Engineer: The target is a DUF4145 domain-containing protein from Mycobacteriaceae.

Target sequence: MTEESTRSKMPISYSELALLEPKAAVLLMFNHLEGLLKRSFKHQYPDERQPDNVAALTKKLVSKGVIDARLKGRLDDLRERRNRIAHDDPRVTHQEADHYFNSLGDALHELTHTSLYR

Starting binder: MFEELLREFEEAFRRVEREGSGENTRRQAIRVFLQFLFQMALSGEYTPEELLRLIKVYKEYLDR

The two are predicted to dock like this:
Amino acid sequence: MTEESTRSKMPISYSELALLEPKAAVLLMFNHLEGLLKRSFKHQYPDERQPDNVAALTKKLVSKGVIDARLKGRLDDLRERRNRIAHDDPRVTHQEADHYFNSLGDALHELTHTSLYR
Amino acid sequence: MFEELLREFEEAFRRVEREGSGENTRRQAIRVFLQFLFQMALSGEYTPEELLRLIKVYKEYLDR
């Protein structure tokens, strides 16, 4: 797929990145999920202290009744996988990165049905 | 600029609908959603309202 824009060079899609640089794809995907959740929390609860990381943020969302324990578990799994990759620097296959992409997509799908994005 | 992105997003779903069947169609729809969502995040300049509008289009497509 080719996307033409005002830029001289188009960025690689996450699917292409997962093929060429699977470890980088996982790290980048999670970083964007984290940023999205932080921005969404600040928008919904502007007077509350912003949690410093996704773990604290998802714990807060459970206490507010916004997400349930199952969705928190899915988000924790994604975070823990990213942390293991960043800390231990293991090999990551294309298939593992593709699975991560799909798991993240499923979690985002569930998030869109919560009061955070209603 | 966001309105153009949103229009392209809607068109991408129409293409998936025309060309997809069964499980492949659903997987392709999720791929389209993630590609556009993270394309927005890569830009670094989107409002929470714009994010919610993108999500609403996605939900309307898949909740049908």

Analyst: All structures and outcomes here are model predictions, untested by experiment.

Engineer: Claim: the binder variant Phe38Ala+Tyr46Leu+Leu62Ile is predicted to beat our starting reference. Agree or disagree?

Analyst: Disagree; it comes out about equal, so the reference stays. Ala38 gives up packing against target Tyr14 and His32, and Leu46 only grazes target Arg39, while Ile62 settles against target His109. Losses and gains may cancel.

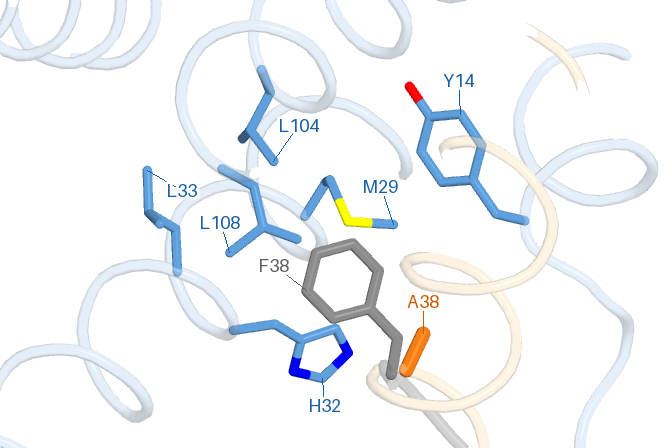
Phe38Ala near target Tyr14, Met29 and His32, with the old side chain gray, the new one orange and target residues blue. The close-ups each come from a single predicted structure, whose polar contacts are dashed; only those that persist from model to model count as bonds in the text.

Engineer: Say we put Ala41Glu into the binder. Gain, loss, or no real change?

Analyst: A predicted gain, making this the reference. On binder helix 2, Glu41 keeps alanine's contact with target His32 and adds Gly35. Its longer reach probably helps.

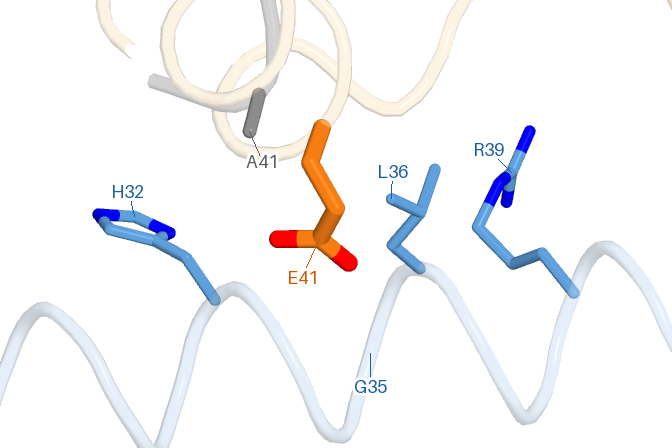
Ala41Glu beside target His32, Gly35, Leu36 and Arg39.

Engineer: Does Gln35Ala+Leu37Met+Leu42Gly bind less well than the reference?

Analyst: No, it is predicted to bind better, and all three mutations carry forward. Ala35 loses a hydrogen bond to the target's Tyr14 backbone but nestles against Pro11 and Tyr14. Flexible Met37 packs against target Leu36 and Leu108, which leucine only brushed. Gly42 largely lets go of target His32, while binder Phe38 reaches target Leu33 and binder Gln39 reaches target Pro11. Helix 2 may fit more snugly, though no single mutation can be credited.

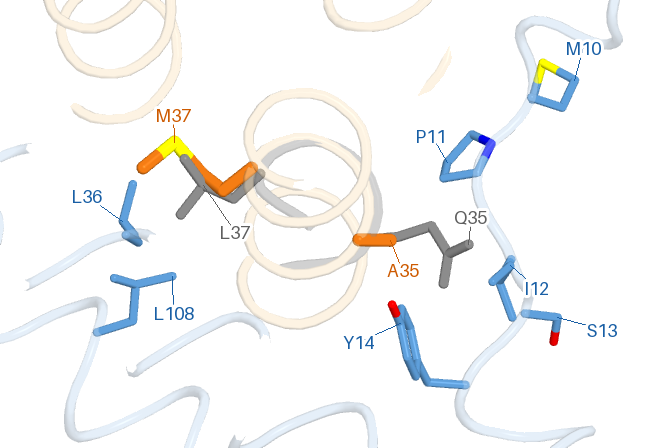
Gln35Ala+Leu37Met with target Pro11, Tyr14, Leu36 and Leu108.

Engineer: Does Ala35Phe+Phe38Met+Glu45Gln bind more tightly than the reference?

Analyst: No; predicted binding is far weaker. Phe35 loses target Pro11, and Met38 keeps target Tyr14 and His32 but loses Met29, Leu33 and Leu104. In the binder's loop, Gln45 drops a faint contact with target Arg39. Poorer hydrophobic fit is a plausible cause.

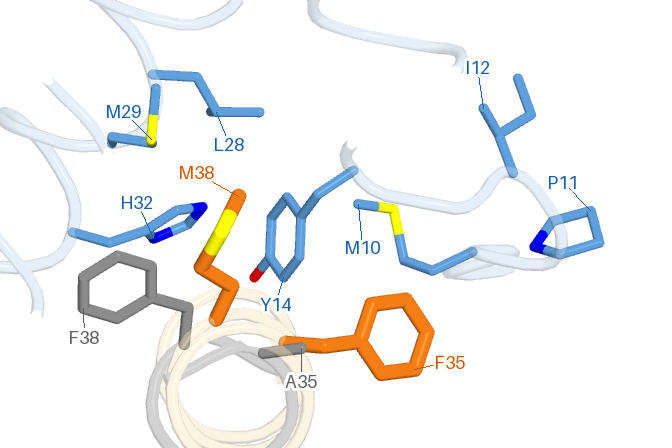
Ala35Phe+Phe38Met among target Pro11, Tyr14, Met29 and His32.

Engineer: Claim: Arg27Ala+Phe38Leu+Lys59Glu improves on the reference. Agree?

Analyst: Disagree; it is predicted to be far worse, with no reliable placement on the target. It removes the well-packed Phe38 ring and reverses the charge at Lys59, which hydrogen-bonds to the target's Thr112 backbone from helix 3. Arg27 only skims target Asn102 in the reference, but the effects cannot be separated.

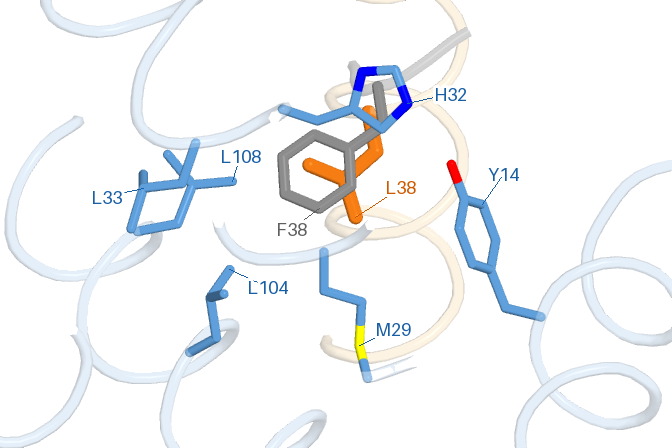
Phe38Leu near target Tyr14, Met29, His32 and Leu104.

Engineer: Suppose we introduce Glu4Ile. Gain, loss, or no real change?

Analyst: A predicted loss. Neither side chain at this helix 1 position steadily touches the target. Binder Phe38 loses target Leu33, but the contacts offer no direct explanation.

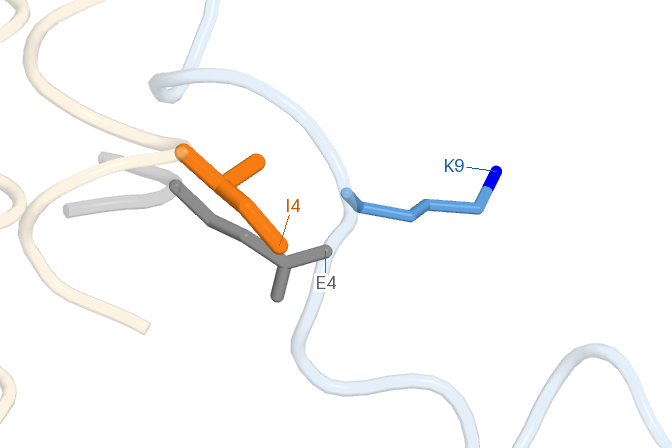
Glu4Ile with target Lys9.

Engineer: Does Arg27Ser+Phe38Lys+Pro48Glu bind less well than the reference?

Analyst: Yes, far less well in the model, and its position is uncertain. Lys38 puts a charge where phenylalanine occupies a largely hydrophobic patch, which is probably costly. Replacing Pro48, which rests on target His43, or the lightly engaged Arg27 could also contribute.

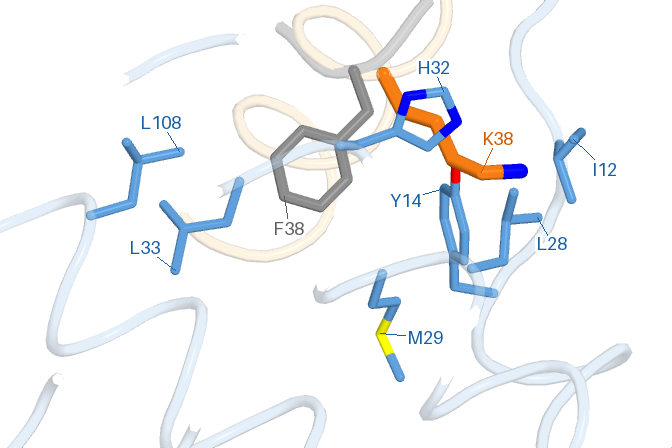
Phe38Lys, overlaid on the reference pose, near target Tyr14, Met29 and His32.

Engineer: Does Gln39Gly+Pro48Val hold the target more tightly than the reference?

Analyst: No; computed binding is much weaker. Val48 keeps target His43 and adds Arg39, but Gly39 loses target Pro11. Hydrogen bonds from binder Arg31 to target Ser15 and binder Glu41 to target His32 also disappear. A new salt bridge from Glu41 to target Arg39 apparently cannot compensate.

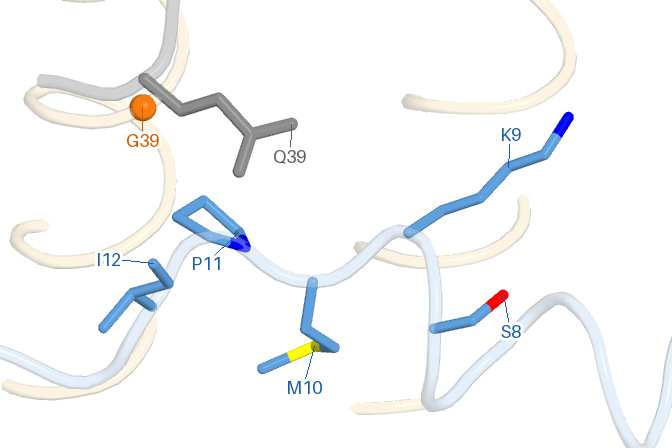
Gln39Gly beside target Ser8 through Ile12.

Engineer: Claim: Phe33Leu+Phe36Ile+Glu45Pro outperforms the reference. Agree or disagree?

Analyst: Disagree; the prediction is far worse, without a dependable bound arrangement. In the reference, Phe33 covers target Leu108 and Thr112, and Phe36 meets target Pro11. Smaller side chains may underfill those spots, and Pro45 may constrain the binder's loop.

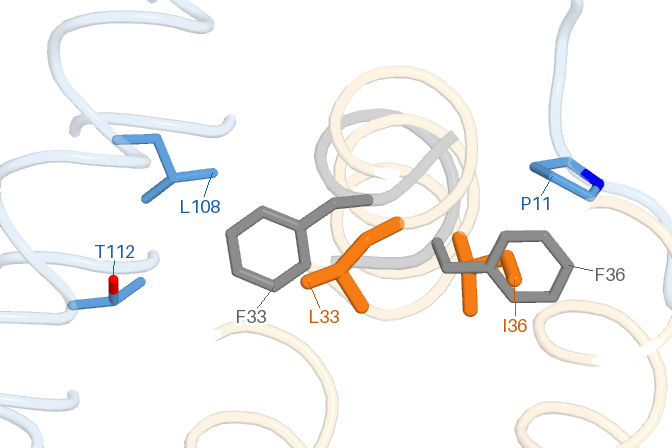
Phe33Leu+Phe36Ile, overlaid on the reference pose, with target Pro11, Leu108 and Thr112.

Engineer: Say we make Gln39Gly alone. Gain, loss, or no real change?

Analyst: A large predicted loss, so this mutation is harmful even without Pro48Val. Glutamine's packing against target Pro11 dwindles to slight contact with Met10 and Pro11. Binder Ala35 loses target Tyr14, and binder Glu41 loses its hydrogen bond to target His32. Glycine likely both removes useful surface and loosens helix 2.

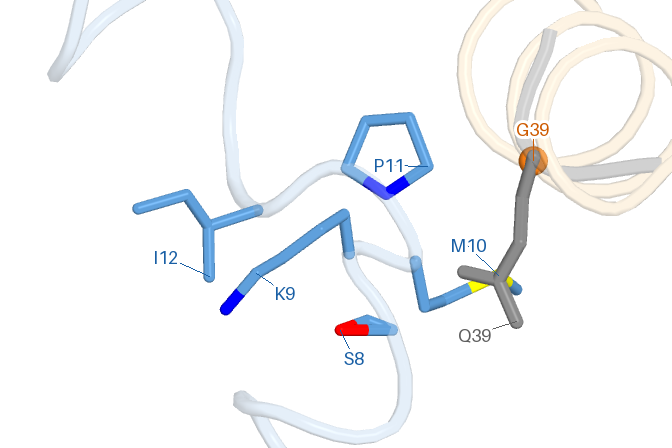
Gln39Gly near target Met10 and Pro11.

Engineer: Does Phe36Leu+Pro48Phe+Asp63Glu bind less well than the reference?

Analyst: Yes, it is expected to bind far less well. Phe48 spreads across target Arg39, Ser40, His43 and Tyr117, but Leu36 loses target Pro11 and Glu63 loses a marginal contact with target His113. Binder Ala35 and Met37 also slip off target Tyr14 and Leu108, respectively. Extra contact at position 48 seems a poor trade for helix 2 packing.

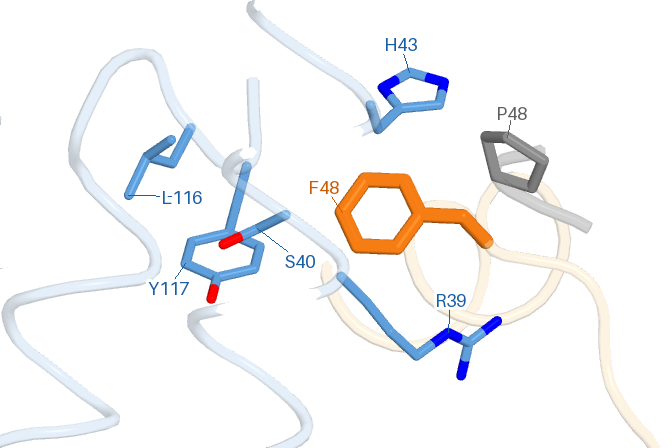
Pro48Phe with target Arg39, Ser40, His43 and Tyr117.

Engineer: Does Leu5Glu+Ala35Phe bind more tightly than the reference?

Analyst: No; modelled binding is far weaker, with no clear docking position. Phenylalanine may be too bulky for alanine's spot against target Pro11 and Tyr14, consistent with its earlier trial. Binder Leu5 makes no stable target contact, but a charge there could disturb the fold.

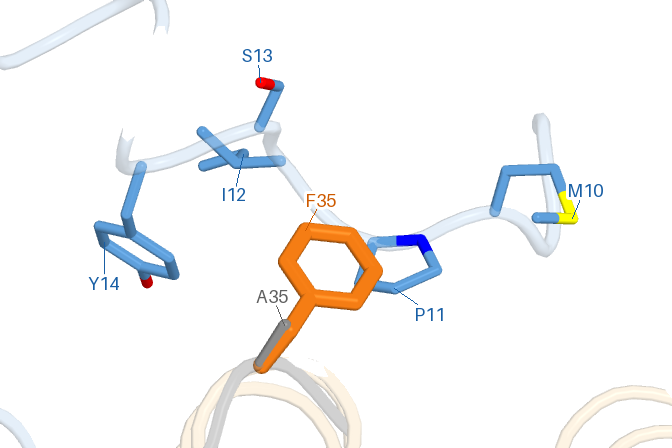
Ala35Phe, overlaid on the reference pose, beside target Met10 through Tyr14.

Engineer: Claim: Glu4Lys+Leu62Ala beats the reference. Agree?

Analyst: Disagree; it is predicted to be far worse. Position 4 still lacks a steady contact and position 62 still grazes target His109, so local contacts explain little. Binder Ala35, Met37 and Phe38 each lose some packing, although binder Glu41 and Tyr46 gain polar contacts with target Arg39.

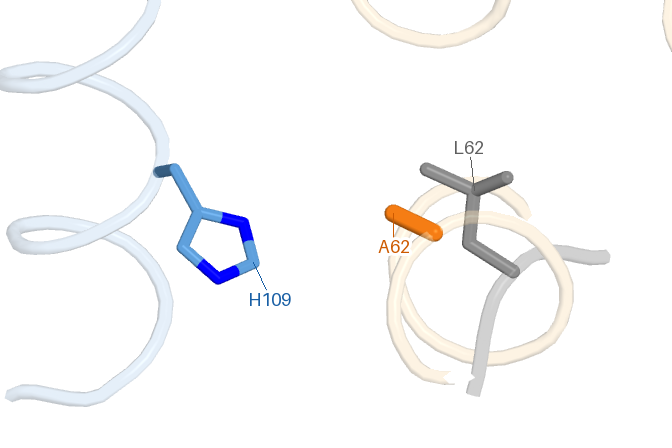
Leu62Ala beside target His109.

Engineer: Suppose we build in Ile30Gln+Phe38Ser+Glu41Leu. Gain, loss, or no real change?

Analyst: A large predicted loss, and no trustworthy complex emerges. Polar side chains replace Ile30, which lies against target Gly105, and the Phe38 ring. Leu41 cannot reproduce glutamate's hydrogen bond to target His32. Any of these could matter.

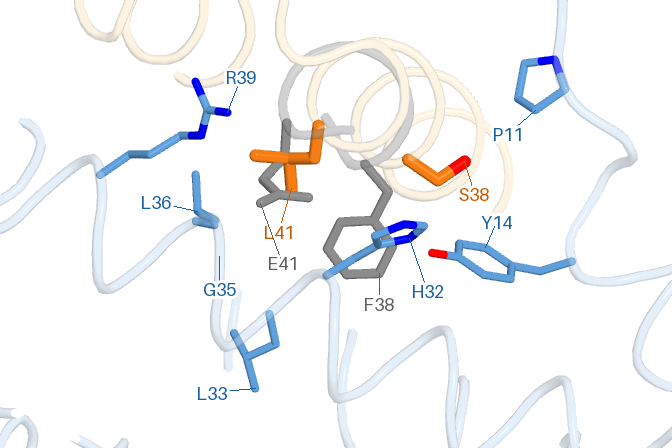
Phe38Ser+Glu41Leu near target Tyr14, His32, Leu36 and Arg39.

Engineer: Does Arg26Met+Leu34Tyr+Leu51Tyr bind less well than the reference?

Analyst: Yes, far less well by prediction, with its placement unresolved. Met26 cannot make arginine's hydrogen bond to target His109. The tyrosines may crowd the sites where Leu34 meets target Phe101 and Leu104, and where Leu51 meets target Tyr117.

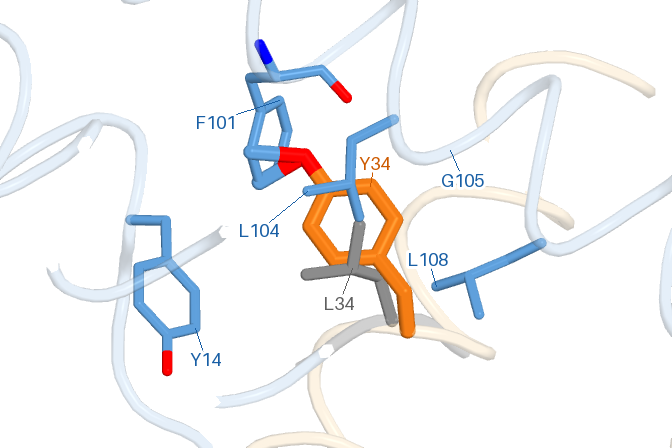
Leu34Tyr among target Phe101, Leu104 and Leu108.

Engineer: Does Leu34Thr+Leu52Lys bind more tightly than the reference?

Analyst: Yes, predicted binding is tighter, and it becomes the reference. Thr34 keeps target Phe101 and trades Leu104 for Leu108, while Lys52 loosens leucine's contact with target Tyr117. Binder Phe38 loses target Leu33, but binder Glu8 reaches target Met10. Binder Gln39 and Tyr46 gain hydrogen bonds to the target's Ser8 backbone and Arg39, respectively. The smaller threonine may let the binder reseat, though neither mutation is tested alone.

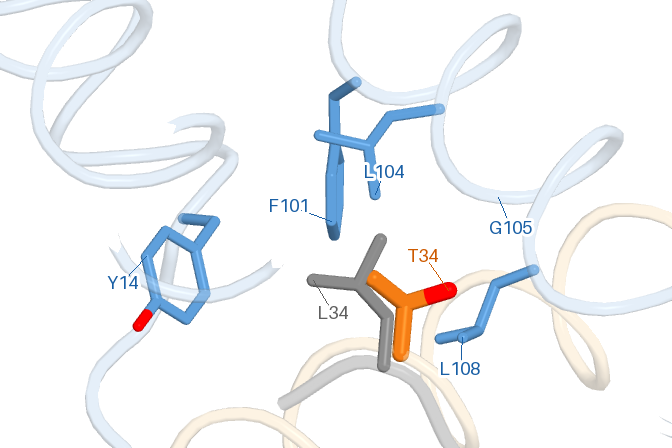
Leu34Thr among target Phe101, Leu104 and Leu108.

Engineer: Which design is best overall?

Analyst: The one carrying Leu34Thr+Gln35Ala+Leu37Met+Ala41Glu+Leu42Gly+Leu52Lys. It is predicted to bind far better than the start, with a confidently modelled interface.

Final sequence: MFEELLREFEEAFRRVEREGSGENTRRQAIRVFTAFMFQMEGSGEYTPEELKRLIKVYKEYLDR

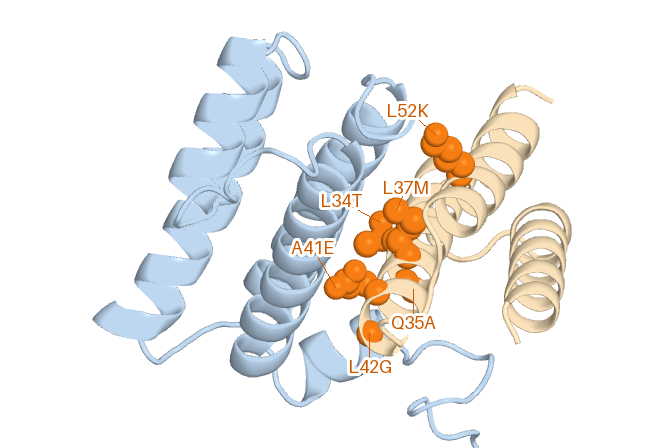
The whole final complex, with the target pale blue, the binder pale orange and side chains that differ from the start as orange spheres.

Engineer: What does this target want from a binder?

Analyst: The predictions favor a closely fitted helix 2. That means compact Thr34 against target Phe101, small Ala35 against target Pro11 and Tyr14, and hydrophobic side chains at binder positions 33, 36, 37 and 38. Phe38 packs broadly, but it is never changed alone, and an early variant with alanine there comes out about equal.

Single mutations support long polar side chains at two interface positions: Gln39 along the target's Ser8 to Pro11 loop, and Glu41 beside target His32 and Arg39. Around them, binder Arg27 and Arg31 form salt bridges with target Asp106 and Asp98, respectively. Binder Arg26 and Tyr58 hydrogen-bond to target His109, and binder Lys59 to the target's Thr112 backbone.

The predictions disfavor glycine at binder position 39 and isoleucine at 4. Combined mutations also argue, less directly, against aromatic bulk at 34 or 35, a charge at 38, and smaller replacements for the rings at 33 and 36. They favor preserving helix 2's fit over adding contacts at position 48.